# Substitutions in a minibinder against a DUF3088 family protein

Target, a DUF3088 family protein from Bacteroidota (possibly one domain of it): MALKATIHKDRLFLLNPNFKDERLGAESQFYFCPFNAMLEGVLHYYPELKDKLDITYVDFPRPRKPIIHFLGEENQGTPVLVLPSGQEHSTQLPVQQYRENRFIHGSEGIAAYLAEKYGIALIHP

Starting binder, 91 residues: MSREERREVEEELRVLEDFLRAIERNVRAGRKSPEQFYRDYLRTLDPEARRIVKTTLGASEASLKEMVSRGERRYLRLRMRYLRKLLRESR

The target site combines hydrophobic side chains (Leu15, Leu24, Phe35), basic ones (Arg23, Arg62, Arg64) and acidic ones (Asp21, Glu74, Glu108). The binder meets it mainly with helix 3, the following loop, and helices 4 and 5. From that loop, binder Glu61 forms salt bridges with target Arg62 and Arg64, hydrogen-bonds to Thr78 and His105, and lies against Leu15 and Cys33. All structures and binding effects here come from computation, not laboratory tests. Each trial starts from the current lead, the best design so far.

Trial 1. In silico, changing binder Ala62 to Phe should leave affinity about the same. This loop residue rests against target Phe35 either way, so the ring finds no new partner, while binder Arg70 loses its salt bridge to target Glu108. The starting design remains the lead.

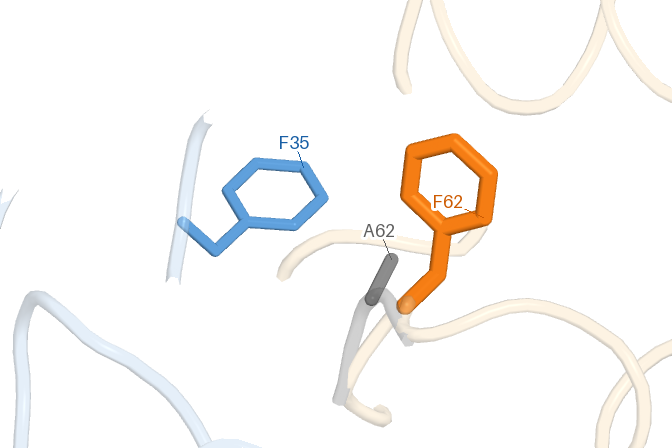
Ala62 to Phe beside target Phe35, with the old side chain gray, the new one orange and target residues blue. Dashes in these pictures mark polar contacts in a single prediction; some don't hold up in repeat predictions, and the text doesn't count them.

Trial 2. With Ser63 to Pro in the same loop, predicted binding is about the same as for the current lead. Position 63 trades contact with target His105 for Phe35, and binder Glu61 loses its backbone hydrogen bond to His105. The new nonpolar contact may offset these losses. Pro63 is not kept.

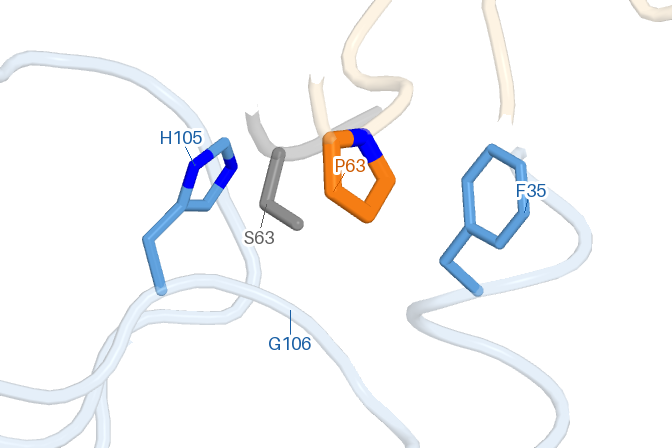
Ser63 to Pro, with target Phe35, His105 and Gly106.

Trial 3. If Arg51 in helix 3 is changed to Glu, the binder is expected to bind more strongly. Neither side chain steadily touches the target, and small packing changes elsewhere do not explain the gain. Reversing the charge might suit the target's arginines at a distance. Glu51 enters the lead.

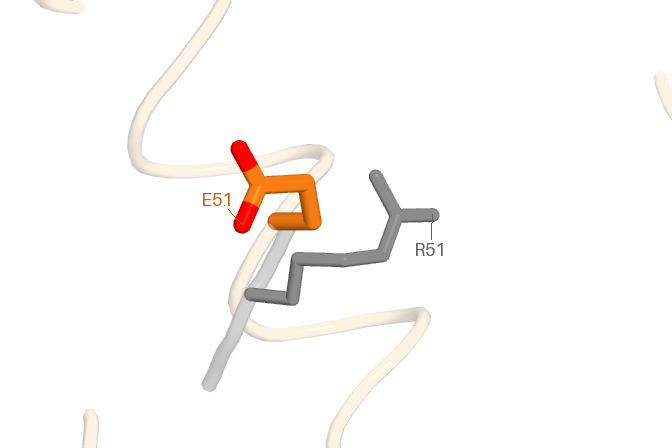
Arg51 to Glu, with no target residue near enough to draw.

Trial 4. In this model, Glu61 to Asp with Tyr75 to Ala appears to leave the binder far worse at binding. No reliable bound arrangement emerges. Asp keeps the charge but may be too short to reach Glu61's partners, while Ala removes the helix 5 ring that contacted target Asp21 and Leu24. Either could be responsible, and both are dropped.

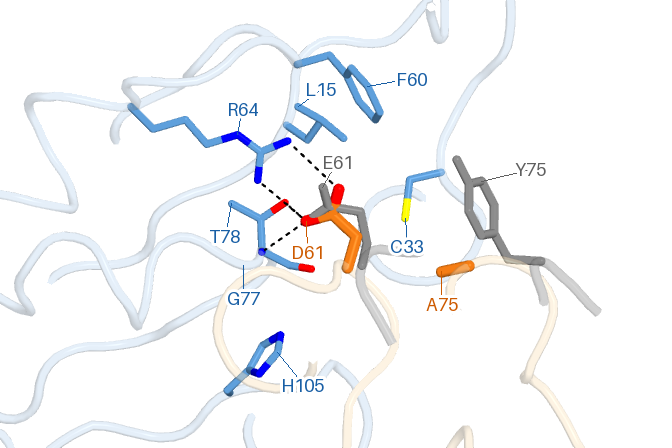
Glu61 to Asp and Tyr75 to Ala, with target residues including Leu15, Arg64 and Thr78.

Trial 5. Ser63 to Val with Tyr75 to Glu should, in silico, lower affinity sharply. The binder's placement is again uncertain. Glu75 would bring a negative charge toward target Asp21, and branched Val63 might crowd the loop near His105, but the effects cannot be separated. The lead stands.

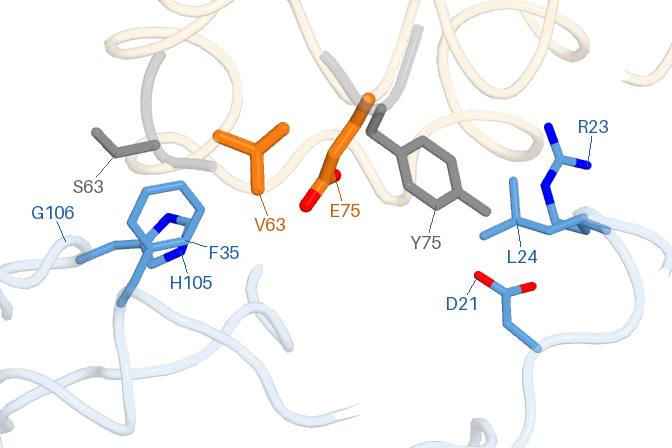
Tyr75 to Glu and Ser63 to Val, laid onto the earlier pose, with target Asp21, Leu24 and His105.

Trial 6. With Glu61 to Pro and Leu78 to Gln in place, modelled binding is weaker than for the current lead. Pro61 retains only the contact with target Cys33, having neither a carboxylate for the arginines nor a backbone NH to donate. Position 78, in helix 5, only grazes the target before and after, so losing Glu61 is the likelier cause. Neither is kept.

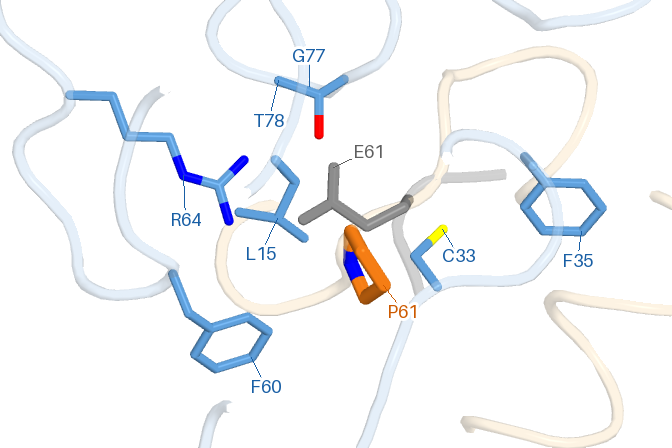
Glu61 to Pro, with target Leu15, Cys33, Arg64 and Thr78.

Trial 7. Given Ala59 to Ile and Glu61 to Tyr, the binder is predicted to bind much less strongly. Its position shifts: Ile59, in helix 3, meets target Phe60, and Tyr61 lies against His105 with none of Glu61's polar bonds. Binder Glu66 also loses its hydrogen bonds to target Ser107. Nonpolar bulk seems a poor replacement for the charged network, and the pair is discarded.

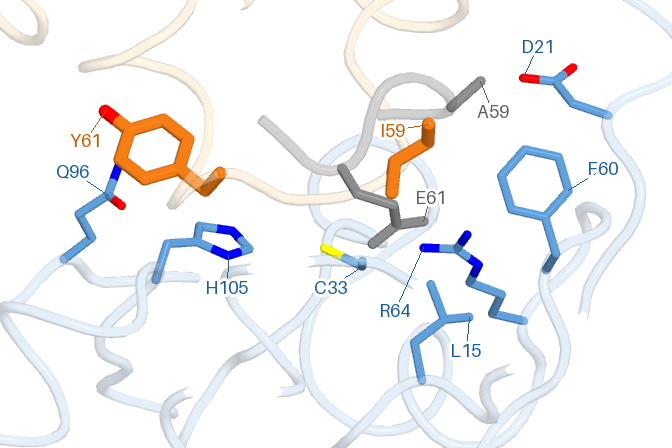
Glu61 to Tyr and Ala59 to Ile, with the old binder laid onto the new pose, near target Phe60, Arg64 and His105.

Trial 8. In this model, Ser63 to Ala appears to make the binder worse at binding. Ala only brushes target His105, and binder Glu61 loses its backbone bond to that residue. Pro63 gave up these contacts without penalty, but it packed against target Phe35, which Ala does not. Ser63 stays.

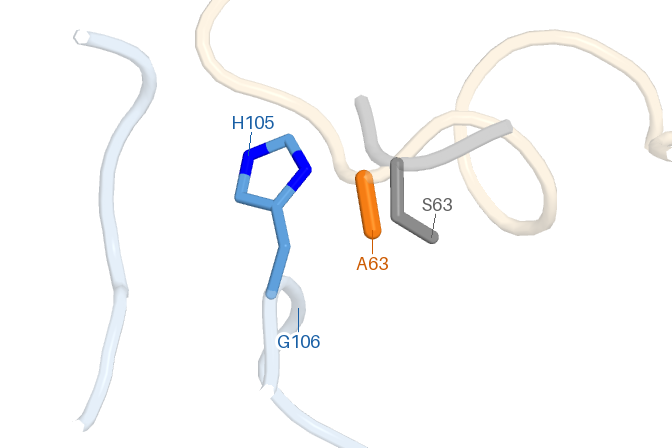
Ser63 to Ala, with target His105 and Gly106.

Trial 9. In silico, Glu48 to Lys with Gly58 to Glu, both in helix 3, should not appreciably alter affinity. Position 48 stays clear of the target. At 58, a backbone hydrogen bond to target Arg62 gives way to a salt bridge with it and hydrogen bonds to the backbone of Gln76 and Gly77. The richer contacts bring the pair no net gain, and the lead is unchanged.

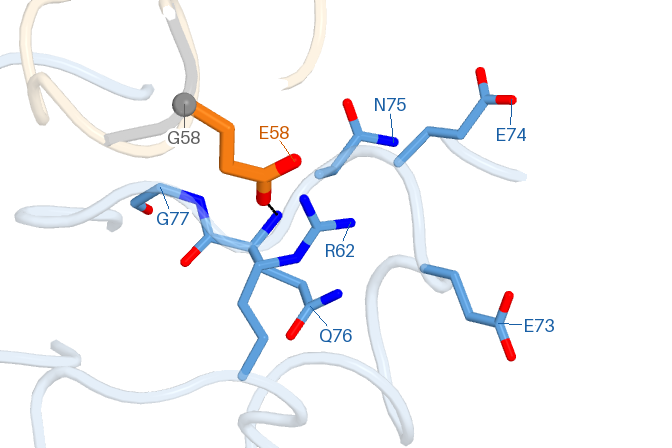
Gly58 to Glu, with target Arg62, Gln76 and Gly77.

Trial 10. With Arg79 to Val in helix 5, computed binding is weaker than for the current lead. Arg79 lies along target Arg23 and hydrogen-bonds to its backbone, whereas short, nonpolar Val hardly reaches it. Those contacts apparently outweigh the repulsion between like charges. Binder Arg70's salt bridge to target Glu108 also goes. Arg79 is retained.

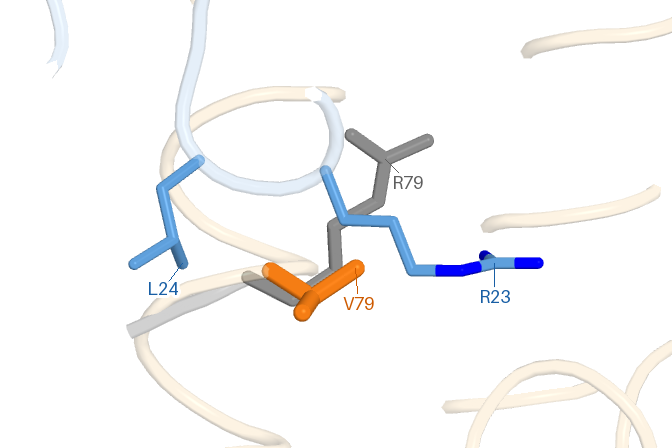
Arg79 to Val, with target Arg23 and Leu24.

Trial 11. If the binder takes Ser60 to Thr and Glu66 to Arg, it is expected to bind about as strongly. Loop position 60 has little target contact either way. In helix 4, Arg66 still packs against target Phe35 and exchanges hydrogen bonds to Ser107 for a salt bridge with Glu108, while the binder loop loses its His105 contacts. Gains and losses may cancel. Neither substitution is adopted.

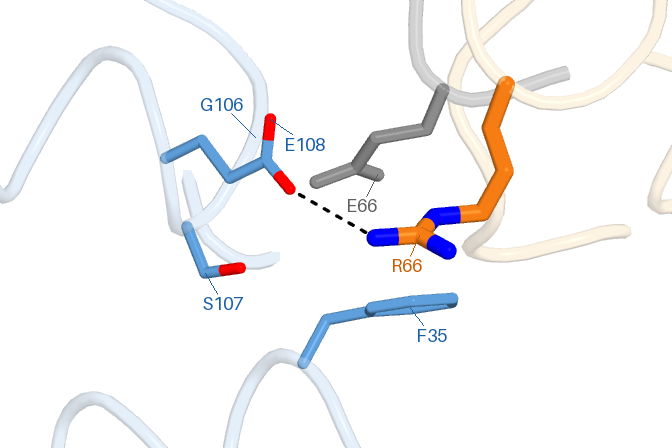
Glu66 to Arg, with target Phe35, Ser107 and Glu108.

Trial 12. In this model, Leu57 to Lys with Tyr75 to Arg appears to leave the binder better at binding. Arg75 replaces the ring's hydrogen bond and packing with a salt bridge to target Asp21, while Lys57, in helix 3, just skims His105. Binder Ala59 regains contact with target Arg23, although Ala62 leaves Phe35 and Glu66 releases Ser107. The new charge pair is a plausible cause, but it is not tested alone. Both substitutions join the lead.

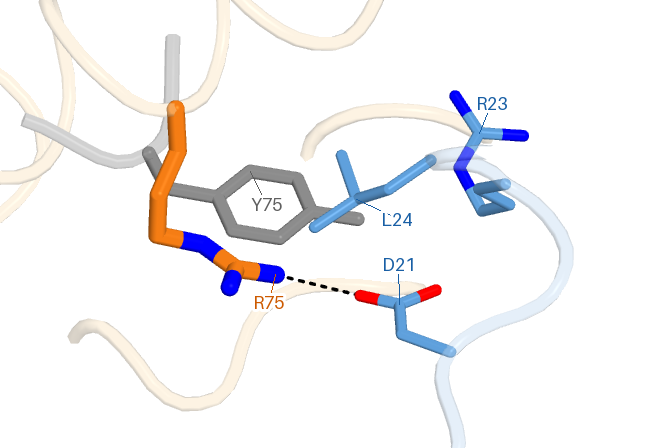
Tyr75 to Arg, with target Asp21, Arg23 and Leu24.

Trial 13. In silico, Ser63 to Asn should greatly lower affinity. Serine sat against target His105, but the variant has no dependable bound structure, so no contacts are available to explain the drop. The lead keeps Ser63.

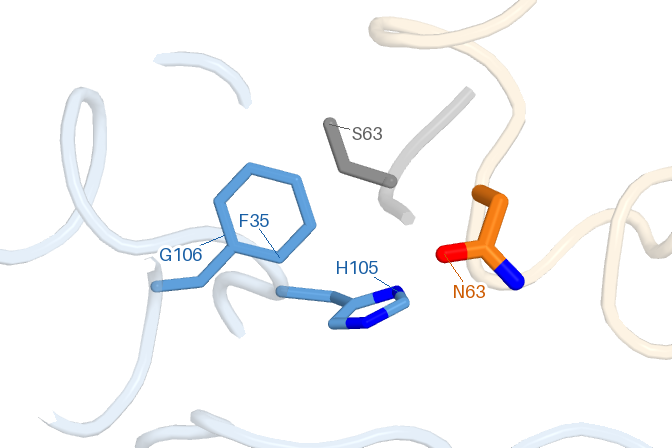
Ser63 to Asn, laid onto the earlier pose, with target Phe35, His105 and Gly106.

Trial 14. With Thr55 to Glu and Arg75 back to Tyr, predicted binding is weaker than for the current lead. Glu55, in helix 3, turns a glancing contact with target Arg23 into a salt bridge. Tyr75 recovers its old contacts but gives up the salt bridge to target Asp21. This fits a preference for Arg75, though Glu55 could also be costly. Both are set aside.

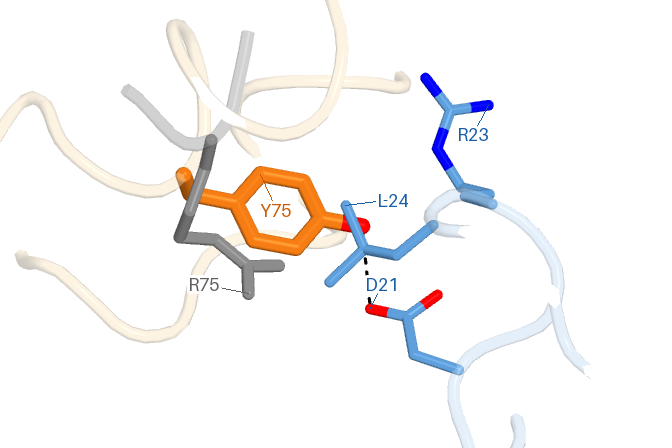
Arg75 to Tyr, with target Asp21, Arg23 and Leu24.

Trial 15. Edited by Ala59 to Gln and Arg75 to Leu, the binder is expected to bind far less strongly. Gln59 keeps contact with target Arg23 and adds packing and a backbone hydrogen bond with Arg62. Leu75 cannot pair with target Asp21 and scarcely meets Leu24, and binder Ser63 loses His105. The missing salt bridge may matter, but so may the extra bulk at 59. The lead stands.

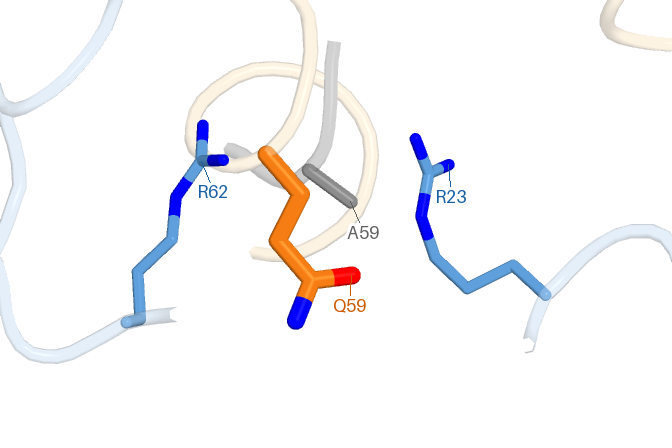
Ala59 to Gln, with target Arg23 and Arg62.

Trial 16. In this model, Glu12 to Lys in helix 1 appears to leave the binder much worse at binding. Glu12 formed a salt bridge with target Arg23, and with Lys the binder cannot be placed with confidence. Turning attraction into repulsion is the likely reason. Glu12 stays.

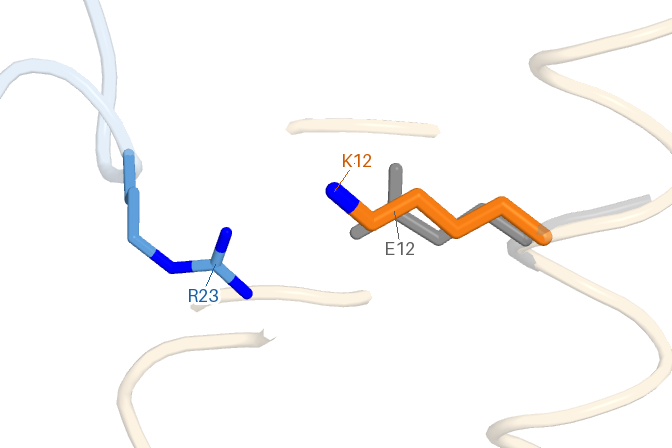
Glu12 to Lys, laid onto the earlier pose, with target Arg23.

Trial 17. In silico, Gly58 to Glu with Ser63 to Asn should raise affinity. Asn63 keeps serine's packing against target His105 and adds a hydrogen bond to its backbone, and binder Ala62 returns to target Phe35. Glu58 keeps the backbone bond to target Arg62 and lies against Glu74 despite their like charges, while binder Lys54 loses its salt bridge to Glu74. Asn63 alone was strongly unfavorable on this same lead, so its effect seems to depend on Glu58, for reasons the contacts do not show. Both are carried forward.

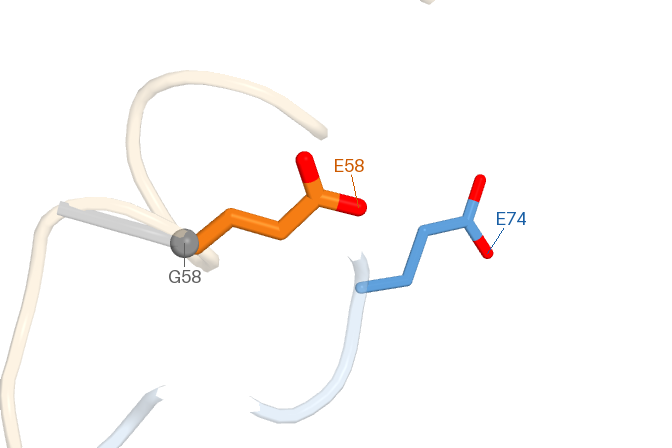
Gly58 to Glu, with target Glu74.

The best design overall is that of trial 17, carrying Glu51, Lys57, Glu58, Asn63 and Arg75. It has a confidently modelled interface and is predicted to bind far better than the start.

Final binder: MSREERREVEEELRVLEDFLRAIERNVRAGRKSPEQFYRDYLRTLDPEAREIVKTTKEASEANLKEMVSRGERRRLRLRMRYLRKLLRESR

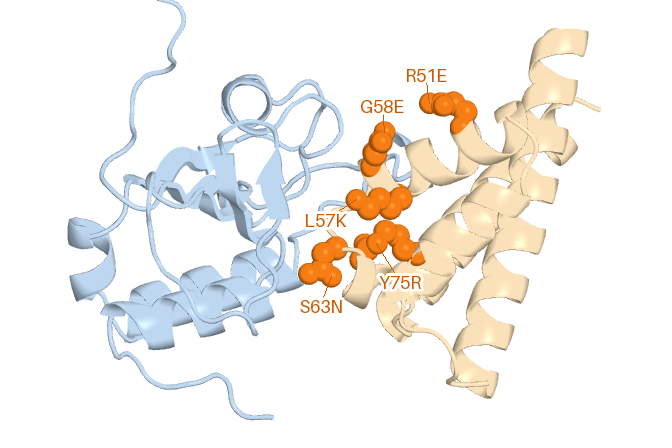
The final complex, with the target pale blue, the binder pale orange and side chains that differ from the start as orange spheres.

For this target, the predictions favor acidic binder residues facing its arginines: Glu12 at Arg23, and Glu61 at Arg62, Arg64 and Thr78. Every replacement of Glu61 fares worse, though each comes with a second substitution. They also favor a long hydrogen-bond donor, Arg79, along target Arg23, and Glu at 51, outside the contact surface. Arg is the best-supported choice at 75, although it is never tested alone and its salt bridge to target Asp21 is not among the final design's steady contacts.

Target Phe35 is covered by binder Ala62 and Glu66, with no predicted gain from a ring at 62. Binder Tyr82 lies over target Leu24 and Gly25, and Lys65 and Lys85 pair with target Glu108 and Glu27, but these binder positions are untested. Beside target His105, position 63 accepts Ser or Pro, and Asn is favored only together with Glu58.

The predictions argue against Lys at 12, Val at 79, and Ala or Asn alone at 63. Less directly, they discourage replacing Glu61, enlarging Ala59, or putting an acidic or aliphatic residue at 75.